# Two Helices Against a TerB Family Protein: A Case Study in Molecular Recognition

The target is a TerB family tellurite resistance protein from Bacteroidota, possibly one domain of it.

Target sequence: MTEEYKVLSQEEYETLKNAISWITILVAGADDNIDPQETEWAEKLANIRAFSLDEELKSYYTDVGVDFQERLHKMIADMPDDKDERAEILTKELSKLNPILAKLETSVGALLYESFTSFAKHVAKASGGFLRFFSISAEEKKVIQLNMIDPIEYHPDV

Starting binder: QRFTRREYRRLKEMREMLEMMILMLEVEMKEAGEDDDEGRILRRLLRIAYRLWFRVSRILRRFRRR

Every structure and binding effect below is computed, not measured, and may prove mistaken.

## The L53 loop and its acidic neighbour

The first variant changed two residues on each of the binder's helices. Taken alone, the R5K + I22Y + F54Q + R64M variant may well bind the target much less tightly than the starting design, by prediction. On helix 1, R5 had rested against the target's H155 and I22 against its I48. On helix 2, F54 covered the target's F51 and L53, while R64 paired with D54 and E56 and lay on L111. The variant had no reliable modelled placement, so its new contacts are unknown. One inference is that polar Q54 suits the greasy F51 and L53 poorly. The starting design was kept.

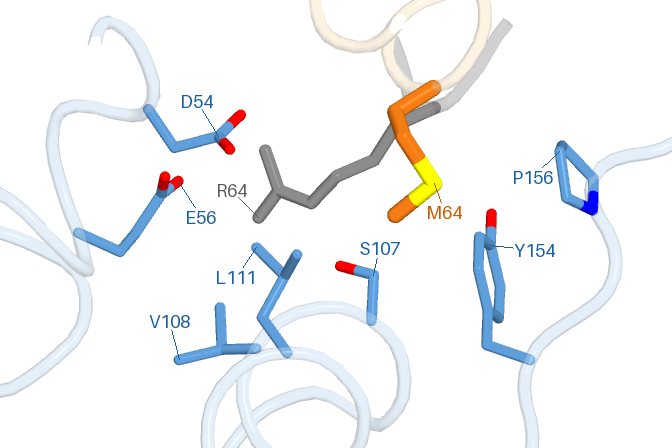
The R64M change near the target's D54, E56 and L111, with the old side chain in gray, the new one in orange and target residues in blue. These views use one predicted model apiece and draw its polar contacts as dashes; some don't hold up in repeat predictions, and the text doesn't count them.

Next came variant R5S + M20H + F54E + R64E on the binder; affinity was predicted to be strongly decreased relative to the best design so far, still the starting one. M20, on helix 1, had sat among the target's H122, K125 and F134; the other three positions had the roles just described. Again no dependable pose emerged. R64E would set a negative charge where the target already has D54 and E56, so repulsion is a plausible cause, though not an isolated one. Nothing was carried forward.

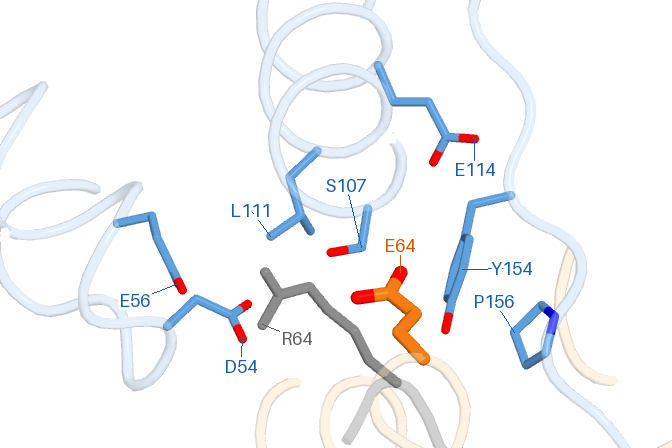
The R64E change beside the target's D54, E56 and L111.

## The H122 face and the W41 surface

The target bound by the E16D + M20Y + Y50W + S57L variant was modelled as associating more readily than with the best design so far. On helix 1, D16 kept its backbone hydrogen bond to the target's H122 but gave up E16's contact with S118 and salt bridge with K121. Y20 kept H122 and K125 and exchanged F134 for W41. On helix 2, W50 added F51 to Y50's contact with I48, and L57 added S52 to S57's contact with L53. Salt bridges from R15 to D54 and from R64 to E56 were lost. The broader aromatic and nonpolar contact may explain the gain, but the four changes cannot be separated. All four were carried forward.

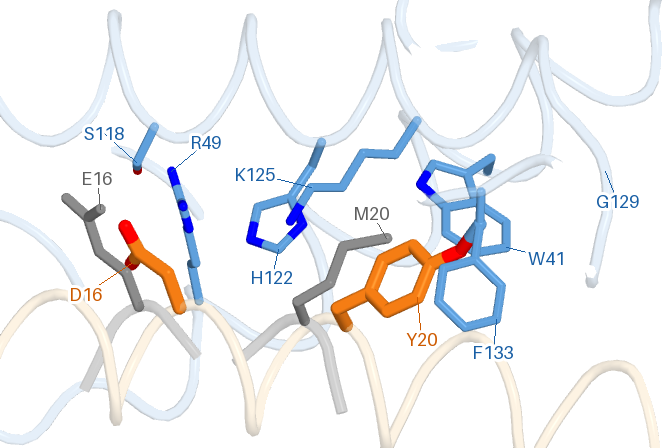
The M20Y and E16D changes around the target's W41, H122 and K125.

[K12R + E19M + R64L] binding outlook, as predicted: likely strongly negative. On helix 1, K12 had paired with the target's E114, and E19 had held R49 by a salt bridge and H122 by a hydrogen bond, while also touching L45. On helix 2, R64 paired with D54, hydrogen-bonded to the backbone of S107 and covered L111. The variant's own contacts could not be modelled with confidence. K12R preserves charge, whereas E19M and R64L each remove a charge that faced its opposite, a likelier source of harm. The best design so far was unchanged.

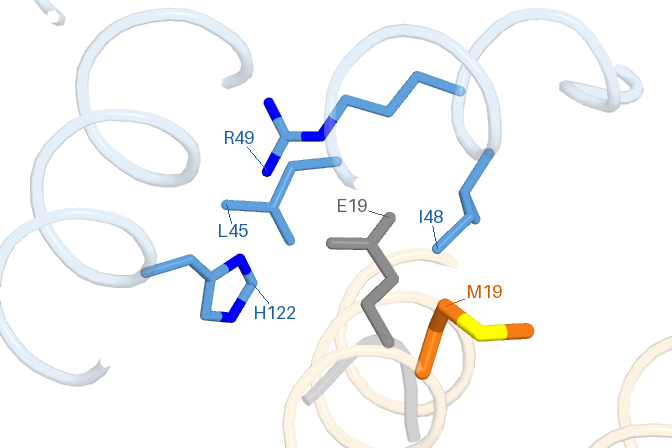
The E19M change near the target's L45, R49 and H122.

The R2S + K12A + F54M variant of this binder is, by prediction, about the same as the best design so far in binding. At the start of helix 1, S2 lost R2's contact with the target's V158, and A12 lost the salt bridge with E114, keeping only a marginal touch. On helix 2, M54 held L53 but released F51. Elsewhere, the binder's Y8 gained a hydrogen bond to E114, and R61 gained one to the backbone of L53, which may have offset the losses. These changes were not carried forward.

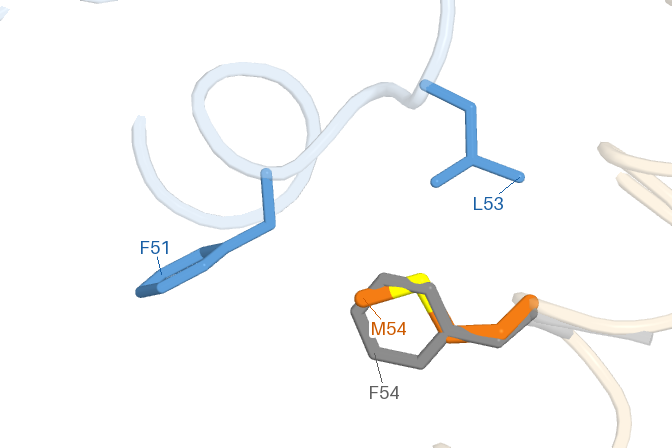
The F54M change over the target's F51 and L53.

When introduced into this binder, D16Q + Y20V + L23F is predicted to impair binding to the target severely. All three positions lie on helix 1. D16 had made its backbone hydrogen bond to the target's H122, Y20 had touched W41, H122 and K125, and L23 had nestled among W41, K44, L45 and I48. The variant's pose was too uncertain to show what replaced them. Y20V gives up an aromatic ring beside W41, one possible reason among the three changes. The earlier design stood.

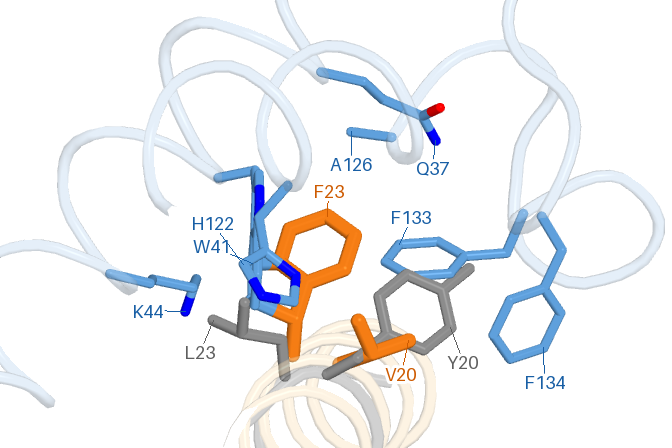
The L23F and Y20V changes near the target's W41, K44 and H122.

Taken alone, the L23F + E26Y + R65H + R66K variant may well bind the target much less tightly than the best design so far, according to the predictions. Here the pose was clear. On helix 1, F23 kept the target's W41 and K44 and gained A126, but lost L45 and I48; Y26 lay more fully on K44 than E26 had. In the binder's tail, H65 and K66 lost modest contacts with E56 and V158. The larger ring at position 23 may fit less well, though the contacts do not fully explain so large a drop. None of the changes was kept.

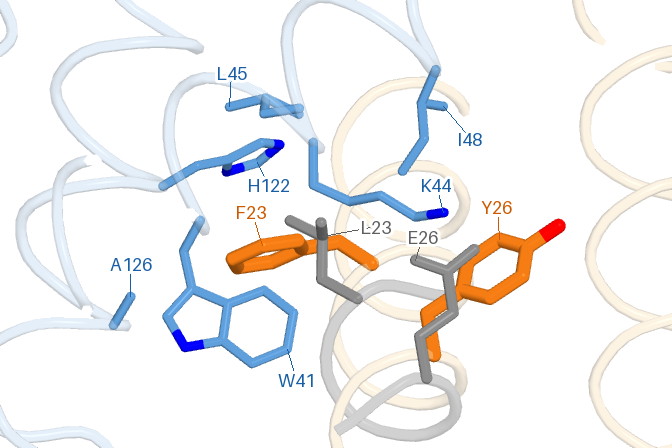
The L23F and E26Y changes around the target's W41, K44, L45 and I48.

Then came variant D16M + E26Y + E28D + R64F on the binder; affinity was predicted to be greatly decreased relative to the best design so far. On helix 1, D16 had its backbone hydrogen bond to the target's H122, while E26 and E28 had only glancing contact with K44 and F130. On helix 2, R64 had its salt bridge with D54 and its hold on S107 and L111. The replacement contacts remained unresolved. R64F removes the charge facing D54, a reasonable suspect but not a proven one. The best design so far stayed in place.

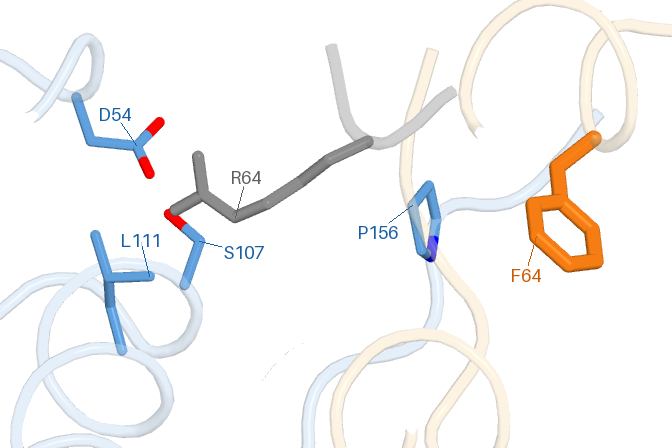
The R64F change, laid onto the earlier design's pose, near the target's D54, S107 and L111.

## The S52–L53 contact

The target bound by the V27I + L57F + R61M variant was modelled as associating far less readily than with the best design so far. V27, on helix 1, had touched the target's W41; on helix 2, L57 had covered S52 and L53, and R61 had also reached L53. No trustworthy placement showed the new contacts. Added bulk at position 27 or 57 may have been hard to accommodate, but the variant does not tell which change mattered. It was set aside.

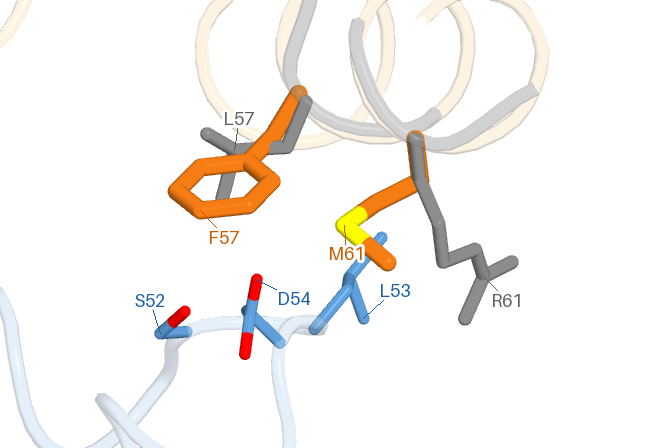
The L57F and R61M changes beside the target's S52, L53 and D54.

[R5E + K30F + L57Y] binding outlook, as predicted: likely strongly negative. On helix 1, R5 had rested on the target's H155, and K30 had formed a salt bridge with E40. On helix 2, L57 had its nonpolar contact with L53 and also touched S52. The modelled pose was again unreliable. K30F removes a positive charge facing E40, which could contribute, and L57Y is a second candidate. The same design remained the best so far.

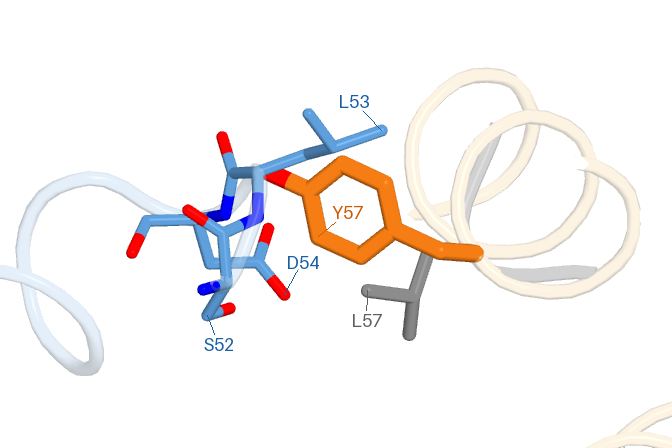
The L57Y change, laid onto the earlier design's pose, near the target's S52 and L53.

## The K44 and R132 charges

The T4K + E26M + V27D variant of this binder is, by prediction, a stronger binder than the best design so far. All three positions are on helix 1. K4 gained a faint touch on the target's D157. M26 settled against K44, which E26 had scarcely reached. D27 kept V27's contact with W41 and added a hydrogen bond to it, plus salt bridges with K44 and R132. A negative charge between two positive ones is a sensible explanation, though the changes came together. All three were carried forward.

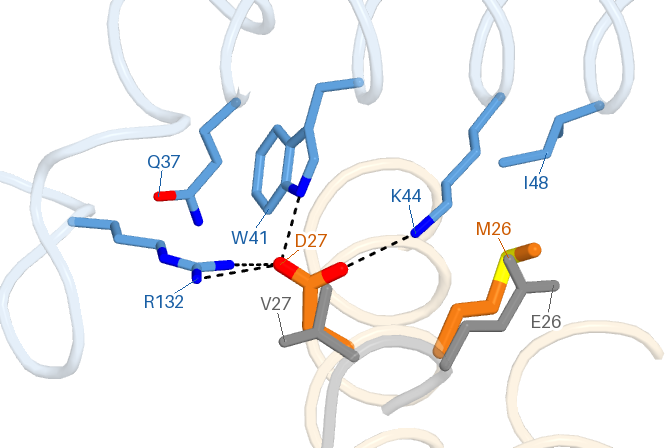
The V27D and E26M changes near the target's W41, K44 and R132.

When introduced into this binder, D16N + E19L + R58K + R66I is predicted to impair binding to the target severely. D16 had its backbone hydrogen bond to the target's H122. E19, also on helix 1, had its salt bridge with R49, a hydrogen bond to H122 and contact with L45. R58, on helix 2, had touched L53, while R66 in the tail had no steady contact. The variant's interface could not be placed reliably. E19L abolishes the charge facing R49, the most evident loss on paper. The changes were dropped.

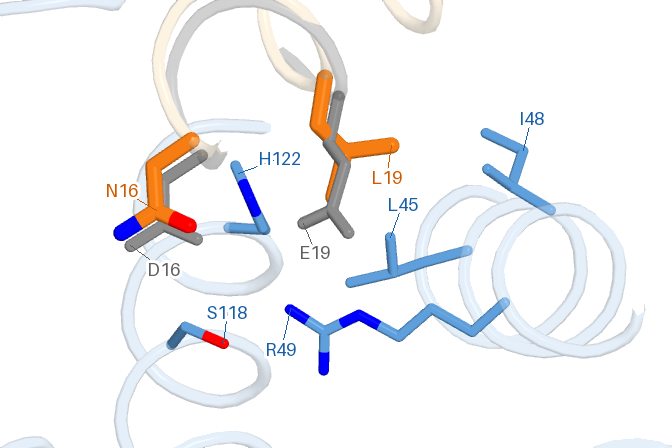
The E19L and D16N changes, laid onto the earlier design's pose, near the target's R49, S118 and H122.

Taken alone, the Q1M + R5L + E34P variant may well bind the target about as tightly as the best design so far, the predictions suggest. At the binder's leading end, M1 moved from a slight touch on the target's D157 to firmer contact with V158. L5 met H155 as lightly as R5 had. Position 34, in the loop between the helices, faced no steady partner before or after. With so little contact altered, a similar result is unsurprising. The best design so far was retained.

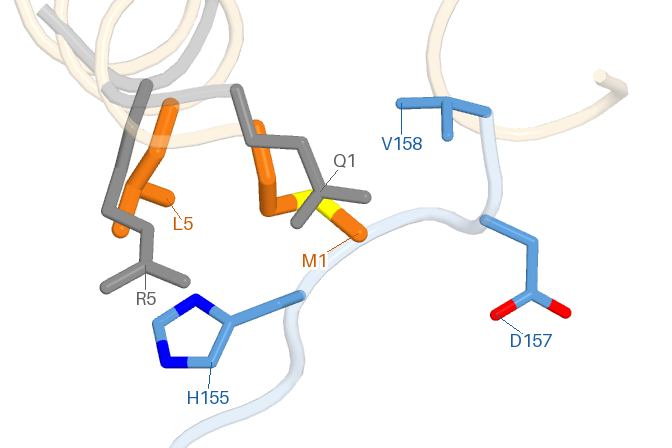
The R5L and Q1M changes near the target's H155, D157 and V158.

## The I48–F51 patch

Next was variant W53Y + F54M + F63I + R66Q on the binder; predicted affinity was roughly matched to the best design so far. On helix 2, Y53 kept the target's I48 but lost F51, and M54 kept L53 but lost F51. I63 touched P156 more firmly than F63 had, and Q66 brushed D157. L57 also lost S52. The surviving nonpolar contacts may have been enough. The changes were not adopted.

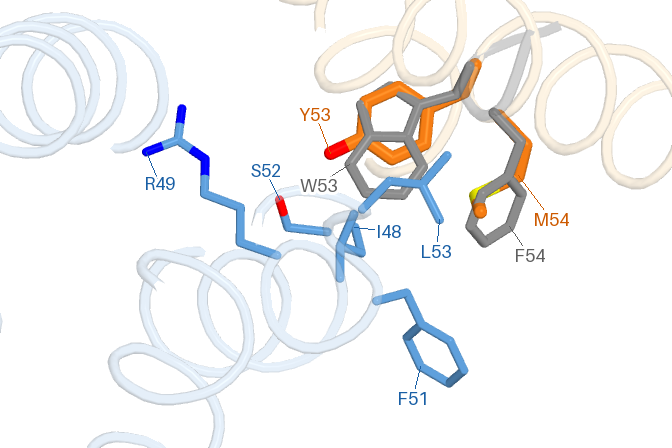
The W53Y and F54M changes around the target's I48, F51 and L53.

The target bound by the Y8D + K12R + W50M + F54W variant was modelled as associating far less readily than with the best design so far. On helix 1, D8 lost Y8's contact with the target's P156, while R12 kept the salt bridge with E114. On helix 2, M50 lost I48 and only grazed F51; W54 kept L53 and hydrogen-bonded to the backbone of F51. The backbone hydrogen bond from D16 to H122 also disappeared. Losing the broad ring at position 50 may have hurt, but the cause is not isolated. The variant was not carried forward.

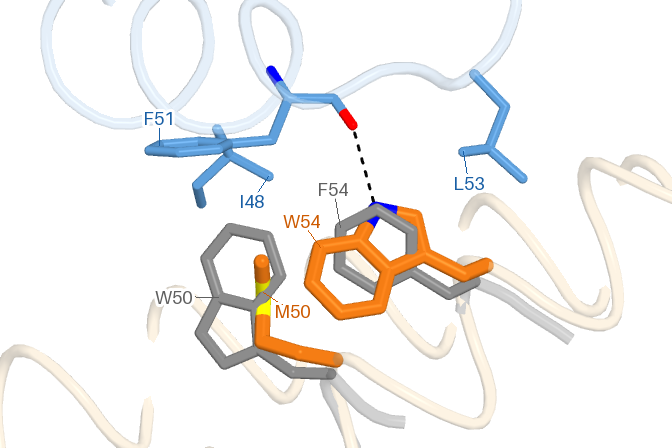
The F54W and W50M changes over the target's I48, F51 and L53.

[K4L + I22L + F63L + R64L] binding outlook, as predicted: likely strongly negative. On helix 1, K4 had lightly touched the target's D157 and I22 had lain on I48. On helix 2, F63 had skimmed P156 and D157, and R64 had paired with D54 and covered L111. The new arrangement could not be modelled dependably. R64L keeps a nonpolar side chain near L111 but loses the charge for D54, a plausible part of the cost. The best design so far held its place.

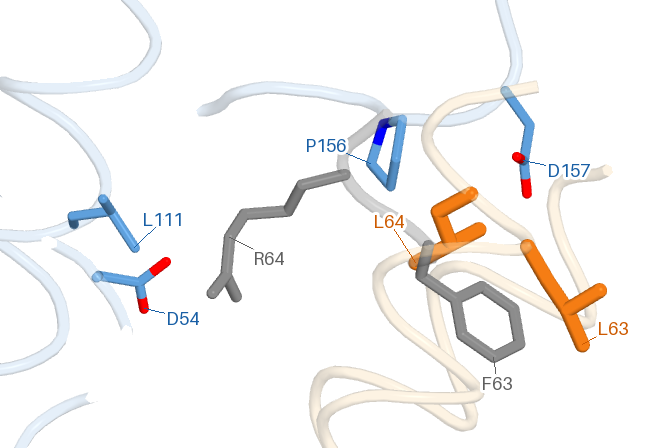
The R64L and F63L changes, laid onto the earlier design's pose, near the target's D54, L111 and P156.

The R2S + W53Y + R61Y variant of this binder is, by prediction, little different from the best design so far in binding. Position 2 had no steady contact either way. On helix 2, Y53 again kept the target's I48 without F51, and Y61 lay more firmly on L53 than R61 had. F54 lost L53 and L57 lost S52. Tyrosine's aromatic ring may preserve enough of tryptophan's role at position 53. These changes were left out.

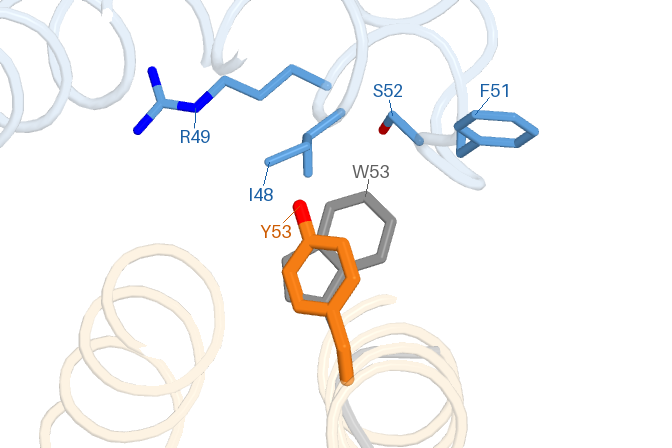
The W53Y change near the target's I48 and F51.

When introduced into this binder, Y8N + M17A + D27V + K30Y is predicted to impair binding to the target. All four positions are on helix 1. N8 lost the target's P156 and A17 lost F133. V27 kept W41 and gained F130, but lost the hydrogen bond to W41 and the salt bridges with K44 and R132. K30 had sat near the like-charged K44; Y30 had no steady contact. Losing the charge at position 27 is a fair explanation, with the other losses possibly adding to it. The changes were not retained.

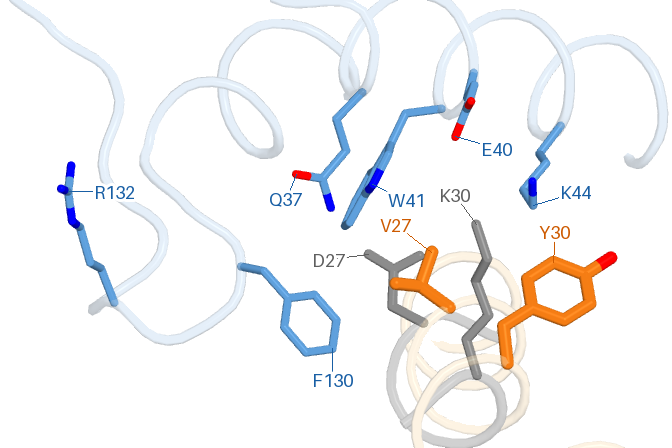
The D27V and K30Y changes near the target's W41, K44 and R132.

## The assembled interface

The best design overall was therefore the one containing T4K + E16D + M20Y + E26M + V27D + Y50W + S57L, predicted to bind much more tightly than the starting design.

Final binder: QRFKRREYRRLKEMRDMLEYMILMLMDEMKEAGEDDDEGRILRRLLRIAWRLWFRVLRILRRFRRR

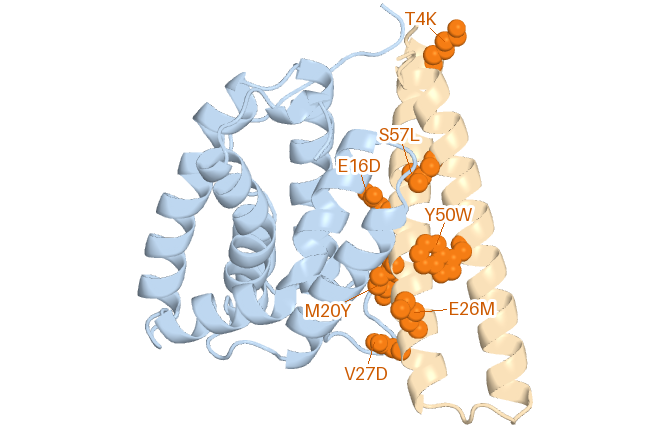
The whole final complex, with the target in pale blue, the binder in pale orange and the side chains that differ from the start as orange spheres.

## What this target wants from a binder

The predictions favor a first helix that combines nonpolar contact with well-placed charge. Leucine at binder position 23 suits the surface formed by the target's W41, K44, L45 and I48; phenylalanine there appeared only in much weaker variants. Tyrosine at 20 and aspartate at 27 belong to the best design, with D27 answering the target's K44 and R132. Glutamate at 19 is worth keeping opposite R49, since both nonpolar replacements came with large predicted losses. Aspartate at 16 also looks prudent, although its contact with H122 runs through the backbone.

On the second helix, the predictions favor broad nonpolar side chains over the target's I48, F51 and L53. Tryptophan at 50 and leucine at 57 came in with an improved variant. Position 53 accepts tryptophan or tyrosine, and position 54 accepts phenylalanine or methionine; the polar or acidic replacements at 54 fared badly, in company with other changes. Arginine at 64 should stay opposite D54, because every replacement, whether nonpolar or acidic, accompanied a large predicted loss.

What to avoid, then, is removing charges that face an opposite charge at 19, 27 or 64, or putting polar groups over F51 and L53. Not every contact matters equally: the salt bridge from K12 to E114 could be lost without a clear predicted penalty, and the binder's leading end tolerated several changes. Because changes were always made in groups, these are well-supported suspicions rather than isolated effects.